The target was a DUF6291 domain-containing protein from Holdemanella, possibly a single domain of it. Its site was mostly helical, with some loop residues, and the binder was a 126-residue nanobody.

Target sequence: MVDNSKPKTQKIGMVVYFDWIDTLDSLSDKQSSDLMKHILKYGKSLYEGTEIAPPSDPFVKLAFQTMKGQLDRDYQKWLNKCEQNKRNIMKRYNKDESNFDPLNP

Starting nanobody: QVQLVESGGGLVQAGDSLRLSCAASGRTSSIKIVAWFRQAPGKEREFVAAIFWKAGLTYYADSVRGRFTISKDNAKNTVNLRMNSLKSEDTAIYYCAADVRPRDIPGNSEEVYDYWGQGTQVTVSS

Predicted structure:
């Protein structure tokens, strides 16, 4: 069944943050790779409405938790913007409809 | 290349607080993670807490979460372990350890850490 509550056009990118550098530098190359892959998958999962398992490595999981907060906030800002755009479109349609005169069509 | 010196151990009563310090010297800019481990008599050495040197993220073993606090004094290149609500089970030699080249091994494993201090004894009497 198609979920009509979601736009067809999906977000194709995400913001990354400079304050991640110190955290990534504290991890091994493998841990950093795993973390960055998880960040991308998690970010995508928010916009697709899907779930993913958390990282198993405790230090990767710890690092991700701080980054998750940033990603969740960015997703919420995107949702709020989408809702504002819908309201702006509906205001235009309602204004156009209120100008309609049923006695003089 | 990195030297670690623990201090602050001693004899205390159950319920007391104690603060351990780990002074780092040498090539401290290479440090990535500092951790505390402890070894009770007749037991294997176990992970206590870790702090990311630059990022400041902290991680705790379940047995000490909520009672112990790890922190870093950037000005003095010192990592502190504040131990509150001490129990007789906390009696151990406490070791400070530093990771300068991260490995693909969980960071709560002692195998990650390249440099170790000499240890400081903490004894909690009832």
């Amino acid at each position: 069944m198609v979920d009509n509550s979601k736009p067809k056009t999906q977000k194709i990118g995400m913001v990354v943050y400079f304050d991640w550098i110190d955290t990534l530098d504290s991890l091994s190359d493998k841990q950093s790779s795993d973390l960055m892959k998880h960040i991308l998958k998690y970010g995508k999962s928010l916009y697709e409405g899907t779930e993913i398992a958390p990282p198993s490595d405790p230090f990767v999981k710890l690092a991700f938790q701080t980054m998750k907060g940033q990603l969740d906030r960015d997703y919420q800002k995107w949702l709020n913007k989408c809702e504002q755009n819908k309201r702006n479109i509906m205001k235009r349609y309602n204004k156009d409809e209120s100008n309609f005169d049923p006695l003089n069509p | 290349q990195v030297q670690l010196v623990e201090s602050g151990g001693g004899l205390v009563q159950a319920g007391d607080s104690l603060r351990l310090s780990c002074a780092a010297s040498g090539r401290t800019s290479s440090i990535k993670i500092v951790a505390w481990f402890r070894q009770a008599p007749g037991k294997e050495r176990e992970f206590v807490a870790a702090i990311f040197w630059k990022a400041g993220l902290t991680y705790y073993a379940d047995s000490v979460r909520g009672r112990f606090t790890i922190s870093k004094d950037n000005a003095k290149n010192t990592v502190n372990l504040r131990m509150n609500s001490l129990k007789s089970e906390d009696t151990a030699i406490y070791y400070c350890a530093a990771d300068v080249r991260p490995r693909d091994i969980p960071g709560n494993s002692e195998e990650v850490y390249d440099y170790w201090g000499q240890g400081t004894q903490v004894t909690v009497s009832s």

The site combined a largely polar stretch of the target, Asp22 to Gln31, with a hydrophobic patch of Pro58, Phe59, Leu62 and Ala63. Numbering is sequential along each chain, not by antibody convention, and all mutations were in the binder. All structures and binding changes here were computed predictions, not experimental observations. Each step started from the baseline, the best design so far.

## Step 1: L57E/T58V

In CDR2, Leu57 lay against target Leu62 and Ala63, while Thr58 grazed that leucine. Scored L57E/T58V. Predicted verdict: large loss. No reliable pose emerged. Placing a charge against hydrophobic residues may have hurt, though neither mutation was isolated.

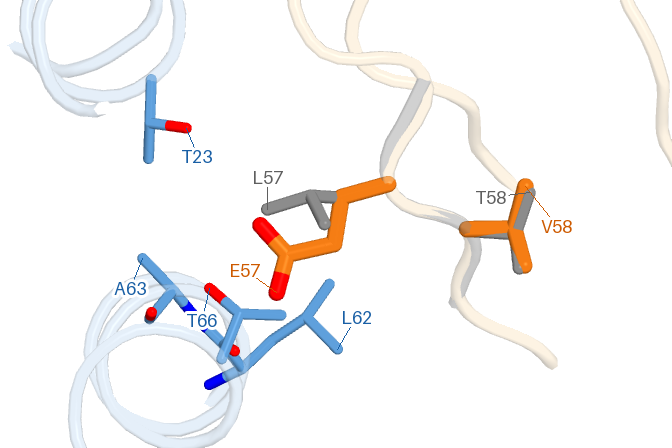
L57E/T58V laid onto the earlier pose near target Leu62 and Ala63, with old side chains gray, new ones orange and target residues blue. The close-ups each come from a single predicted structure, whose polar contacts are dashed; the text goes by what most predictions agree on, which may be fewer bonds.

## Step 2: N108I

Asn108 in CDR3 brushed target Pro58 and Phe59. Note on N108I: predicted binding went up, making this the baseline. Ile108 only grazed target Phe59, but binder Phe52 gained contact with target Leu62. An aliphatic side chain plausibly suited the patch's edge better than an amide.

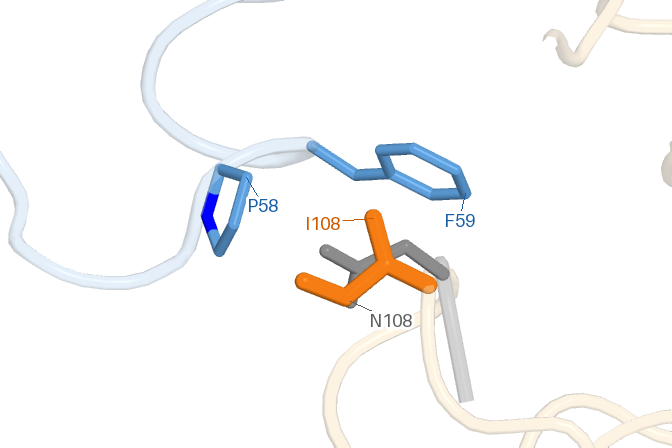
N108I beside target Pro58 and Phe59.

## Step 3: L57F/D104Q

Leu57 contacted target Leu62 and Ala63; Asp104 in CDR3 hydrogen-bonded to target Ser28 and lay against Lys30. Variant L57F/D104Q was annotated as sharply lowering predicted affinity. The complex could not be modelled confidently. Crowding by the ring or losing the acid near the lysine could have been responsible.

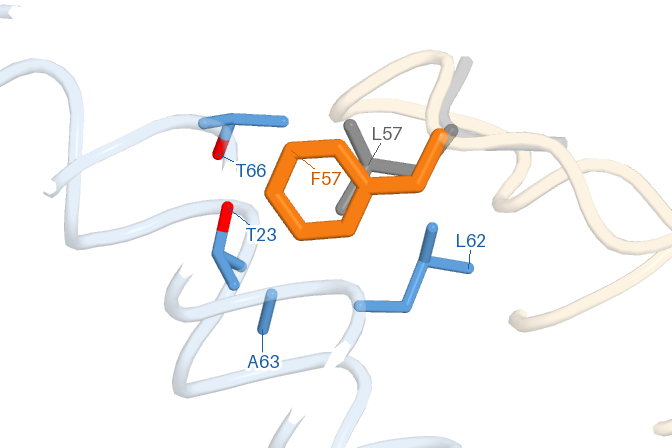
L57F near target Leu62 and Ala63.

## Step 4: I105R

Ile105 in CDR3 skimmed target Gln31. Scored I105R. Predicted verdict: loss. Arginine stayed equally peripheral, and binder Arg103 gained a backbone hydrogen bond to target Ser28, so the contacts did not explain the drop.

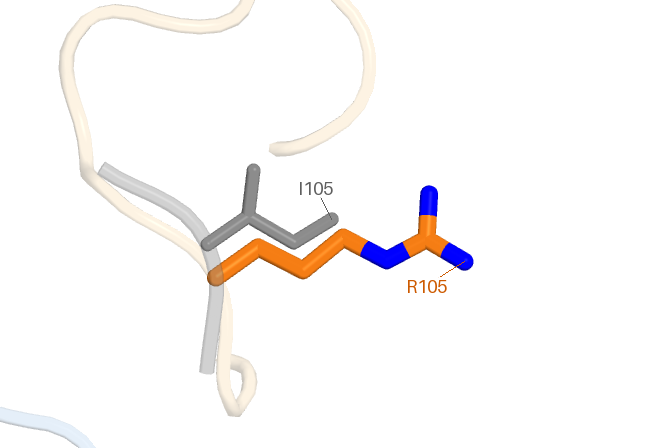
I105R, with no target residue close enough to draw.

## Step 5: I108Y

Ile108 lightly touched target Phe59. Note on I108Y: modelled binding went down. Tyrosine settled against target Pro58, suggesting that a bulky, polar-tipped ring fitted this edge less well than isoleucine.

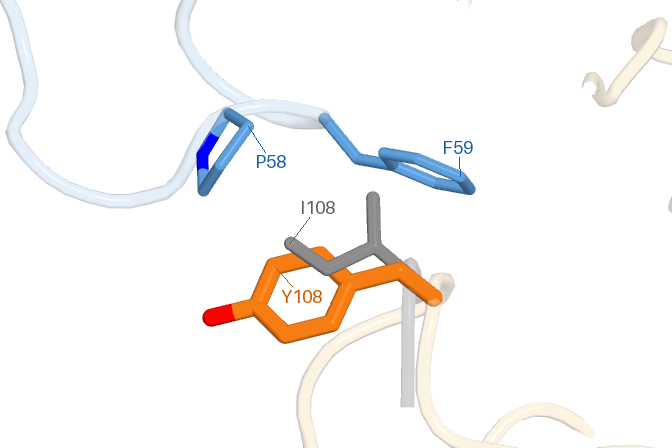
I108Y beside target Pro58 and Phe59.

## Step 6: E110A

Glu110 in CDR3 had no persistent target contact. Variant E110A was annotated as roughly preserving predicted affinity, and the baseline stood. Alanine also lacked a partner, which probably explained the tolerance, although binder Tyr59 gained contact with target Leu62.

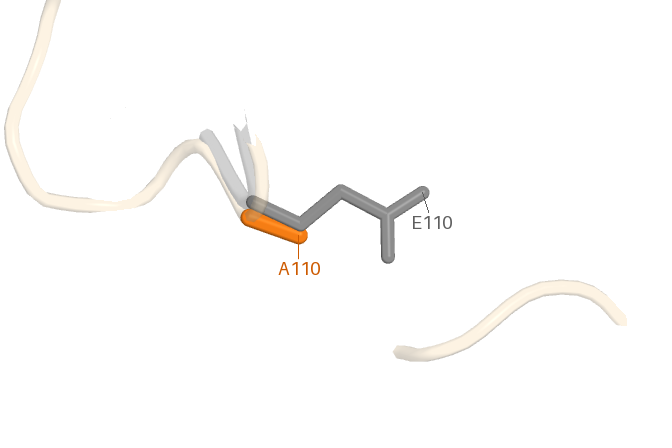
E110A, with no target residue within drawing range.

## Step 7: Y59G/D104T

Tyr59 in CDR2 covered target Pro58 and Phe59, while binder Asp104 engaged target Ser28 and Lys30. Scored Y59G/D104T. Predicted verdict: large loss. No dependable pose was found. Removing the ring, the acid or both may have undermined the interface.

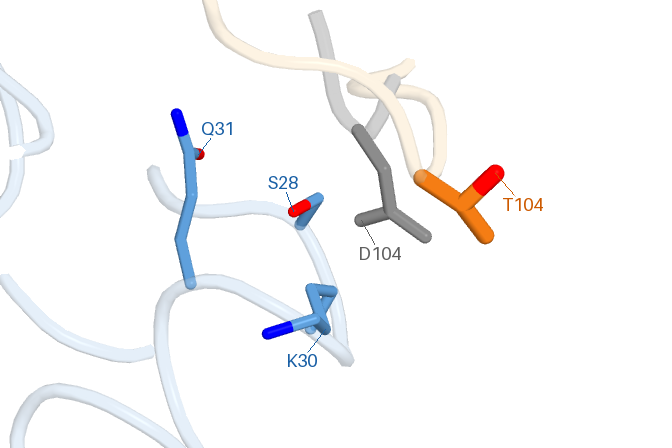
D104T near target Ser28, Lys30 and Gln31.

## Step 8: K32Y/K54N

Lys32 in CDR1 rested on target Ser26, and Lys54 in CDR2 on target Asp22. Note on K32Y/K54N: computed binding fell steeply. The nanobody's placement became uncertain, perhaps because two positive charges vanished beside an acidic part of the target.

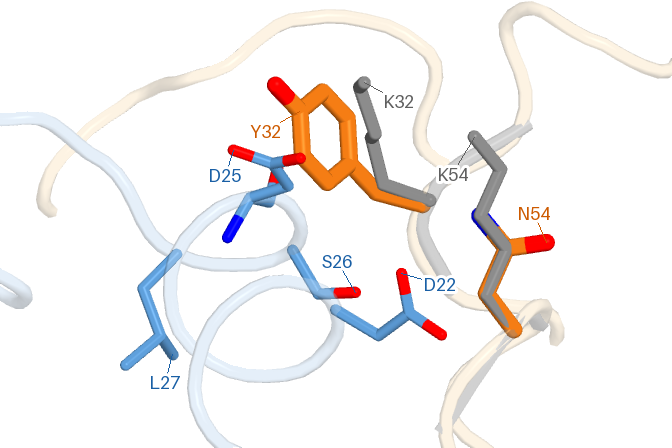
K32Y/K54N laid onto the earlier pose near target Asp22, Asp25 and Ser26.

## Step 9: L57I

Leu57 sat against target Leu62 and Ala63. Variant L57I was predicted to be affinity-lowering. Isoleucine met target Thr23, Leu62 and Thr66 instead, and target Leu62 exchanged its contact with binder Phe52 for one with Tyr59. Since the two isomers are similarly hydrophobic, shape probably mattered.

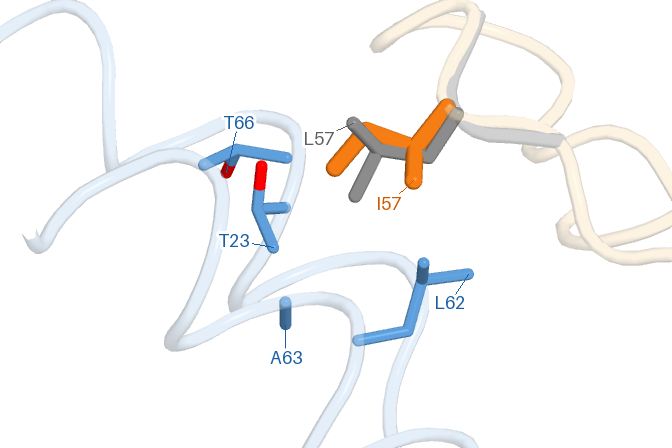
L57I among target Thr23, Leu62, Ala63 and Thr66.

## Step 10: K54R/S109N

Lys54 leaned on target Asp22; Ser109 in CDR3 had no stable target partner. Scored K54R/S109N. Predicted verdict: gain. Both mutations entered the baseline. Arg54 formed a salt bridge with target Asp22, binder framework residue Phe47 reached target Phe59, and Asn109 stayed unengaged. Arginine's longer reach and broad charged group offered a likely explanation, but K54R was not tested alone.

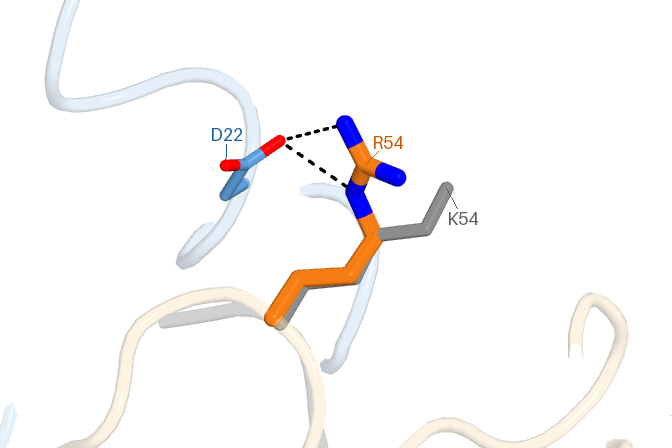
K54R beside target Asp22.

## Step 11: D99L/E110A

Neither Asp99 nor Glu110, both in CDR3, touched the target consistently. Note on D99L/E110A: predicted binding went up, and both were carried forward. The new residues made no lasting target contacts either. Binder Tyr59 reached target Leu62, as it had with the neutral E110A alone. That comparison pointed toward D99L or the combination, though the baseline had changed and the contacts left the gain unexplained.

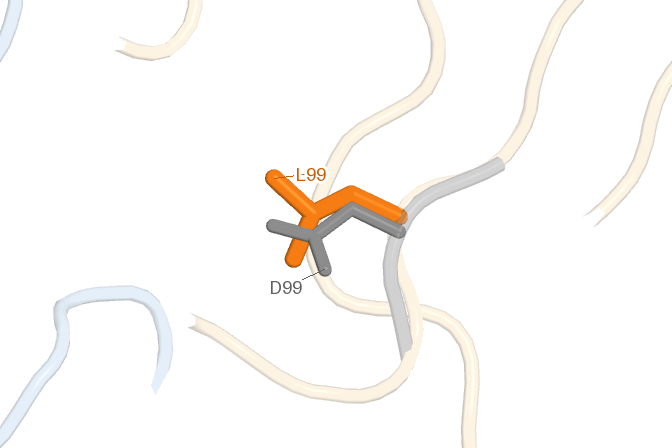
D99L, with no target residue near enough to show.

## Step 12: R54K/P106Y

Arg54 paired with target Asp22, while Pro106 in CDR3 skirted target Gln31, Asp57 and Pro58. Variant R54K/P106Y was modelled as affinity-lowering. Tyr106 pressed against target Asp57 and Pro58, but the salt bridge disappeared. Binder Phe47 lost target Phe59, and binder Ile108 lost a contact it had acquired with target Pro58. These losses may have outweighed the new packing.

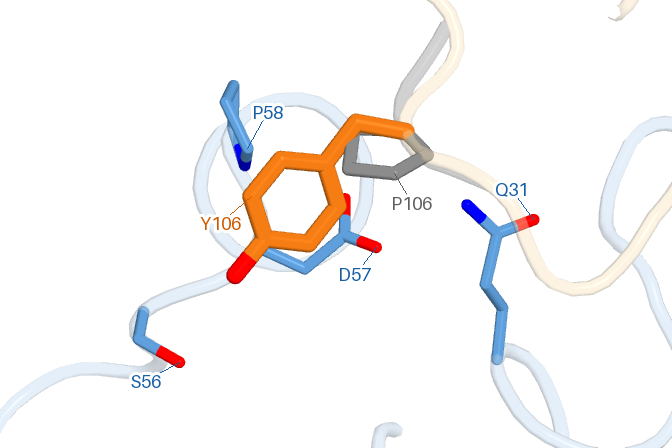
P106Y near target Gln31, Asp57 and Pro58.

## Step 13: R103S/P106R

Arg103 in CDR3 grazed target Ser28 and Gln31; binder Pro106 brushed target Gln31, Asp57 and Pro58. Scored R103S/P106R. Predicted verdict: loss. Ser103 kept the light contacts, while Arg106 hydrogen-bonded to the backbone of target Ser56 and met Asp57 and Pro58. The added contacts did not account for the decline; proline may have helped shape the loop.

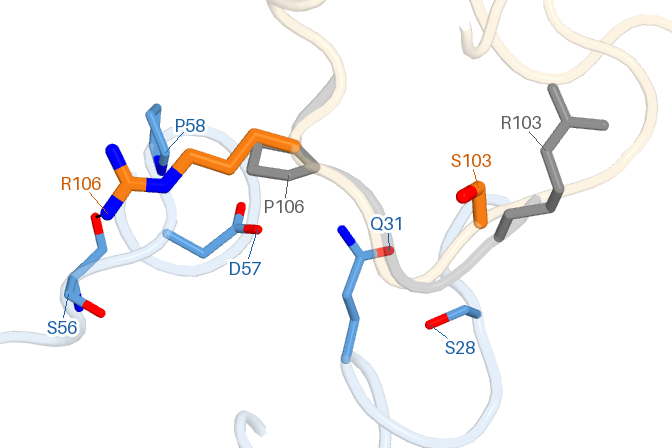
R103S/P106R near target Ser28, Ser56, Asp57 and Pro58.

## Step 14: R54H/Y59R

Arg54 bridged to target Asp22, and binder Tyr59 spanned target Pro58, Phe59 and Leu62. Note on R54H/Y59R: expected binding dropped sharply. His54 touched the aspartate without a salt bridge, and Arg59 missed the leucine. Both the lost ion pair and the new charge on the hydrophobic patch could have contributed.

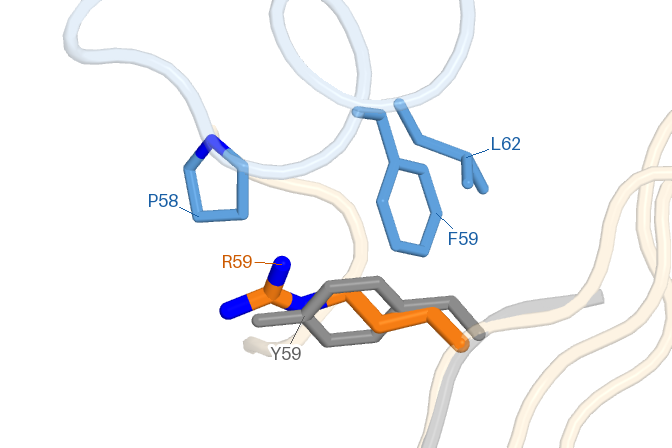
Y59R beside target Pro58, Phe59 and Leu62.

## Step 15: F52L

Phe52 in CDR2 contacted target Ser26, Leu27, Phe59 and Leu62. Variant F52L was annotated as strongly lowering predicted affinity. Leucine retained only Ser26, and binder Leu57, Tyr59 and Pro102 lost target Ala63, Leu62 and Ser26, respectively. The ring apparently joined the two halves of the site in a way the smaller side chain could not.

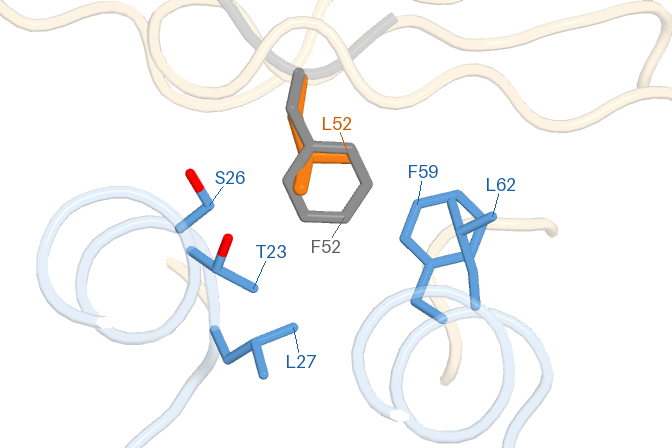
F52L among target Ser26, Leu27, Phe59 and Leu62.

## Step 16: A55L/R103Y

Ala55 in CDR2 sat against target Asp22 and Thr23, while binder Arg103 skimmed target Ser28 and Gln31. Scored A55L/R103Y. Predicted verdict: large loss. No convincing bound arrangement resulted. Leucine may have overfilled the alanine's space, although an effect of the tyrosine could not be excluded.

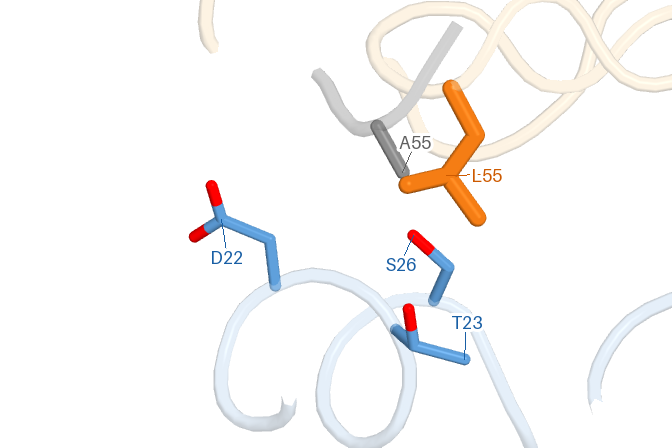
A55L near target Asp22, Thr23 and Ser26.

## Step 17: R54K/G107S

Arg54 held its salt bridge to target Asp22, and Gly107 in CDR3 just reached target Phe59. Note on R54K/G107S: computed binding went down. Ser107 met that phenylalanine more fully, and binder Arg103 gained a backbone hydrogen bond to target Ser28. However, the salt bridge was gone, and binder Tyr59 and Ile108 lost target Leu62 and Pro58, respectively. Together with step 12, this suggested a preference for arginine over lysine.

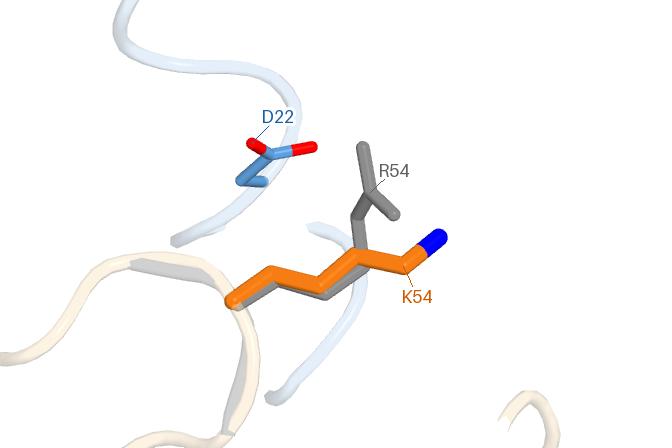
R54K beside target Asp22.

## Step 18: I33T/R54M

Ile33 in CDR1 rested on target Phe59, and binder Arg54 paired with target Asp22. Variant I33T/R54M was predicted to be strongly affinity-lowering. Thr33 scarcely reached the phenylalanine, and uncharged Met54 touched the aspartate without a salt bridge. Binder Phe47 and Tyr59 also lost hydrophobic contacts. New links from binder Arg103 to target Ser28 and binder Pro106 to target Pro58 apparently could not compensate.

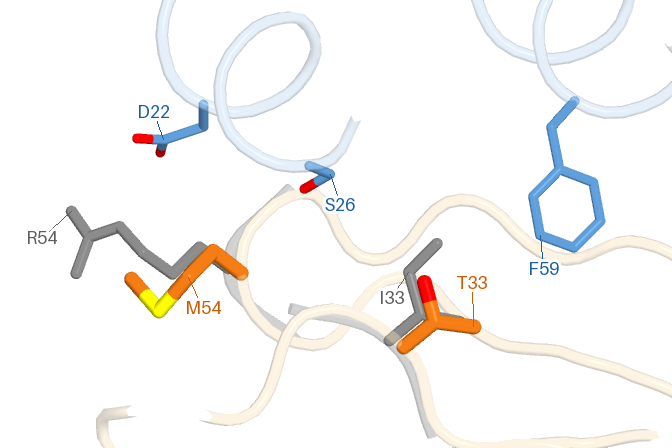
I33T/R54M near target Asp22, Ser26 and Phe59.

## Step 19: T58S/R103K

Thr58 lightly touched target Leu62, as binder Arg103 did target Ser28 and Gln31. Scored T58S/R103K. Predicted verdict: about neutral, leaving the baseline unchanged. Both replacements kept those glancing contacts, though binder Ala55 lost target Asp22. Conservative changes at the rim seemed to be tolerated.

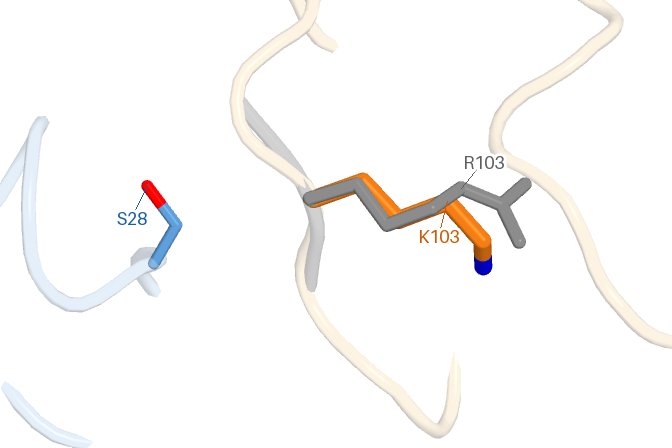
R103K beside target Ser28.

## Final design

The best design came from step 11 and carried K54R/D99L/N108I/S109N/E110A. It was predicted to bind far better than the start, with moderate confidence in the modelled interface.

Final nanobody: QVQLVESGGGLVQAGDSLRLSCAASGRTSSIKIVAWFRQAPGKEREFVAAIFWRAGLTYYADSVRGRFTISKDNAKNTVNLRMNSLKSEDTAIYYCAALVRPRDIPGINAEVYDYWGQGTQVTVSS

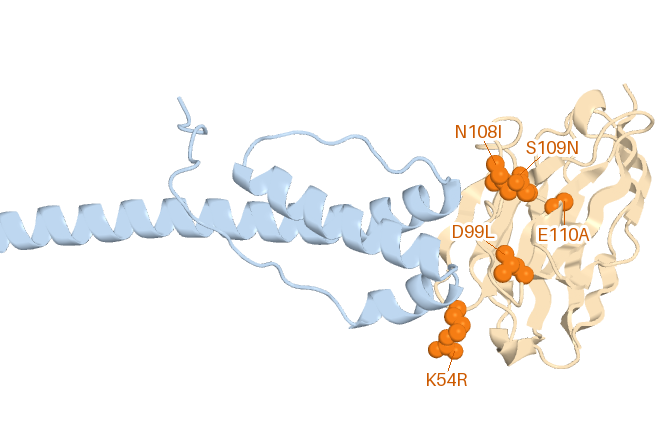
The final complex, with the target pale blue, the binder pale orange and side chains differing from the start as orange spheres.

## What the predictions favored

The predictions favored close hydrophobic packing around target Pro58, Phe59 and Leu62. On the binder, the clearest preferences were an aromatic ring at Phe52, leucine's shape at Leu57 and an aliphatic side chain at Ile108. Binder Ile33, Phe47, Ala50 and Tyr59 completed that surface.

Along the polar stretch, paired mutations gave less direct support for binder Arg54 opposite target Asp22, a small Ala55 beside it, and an acidic Asp104 near target Ser28 and Lys30. Binder Lys32 and Pro102 both rested on target Ser26.

The predictions disfavored shrinking binder Phe52, along with variants that put charge on the hydrophobic patch or gave up the salt bridge. Extra CDR3 contacts from bulky residues at binder positions 106 and 108 did not come with better predicted binding.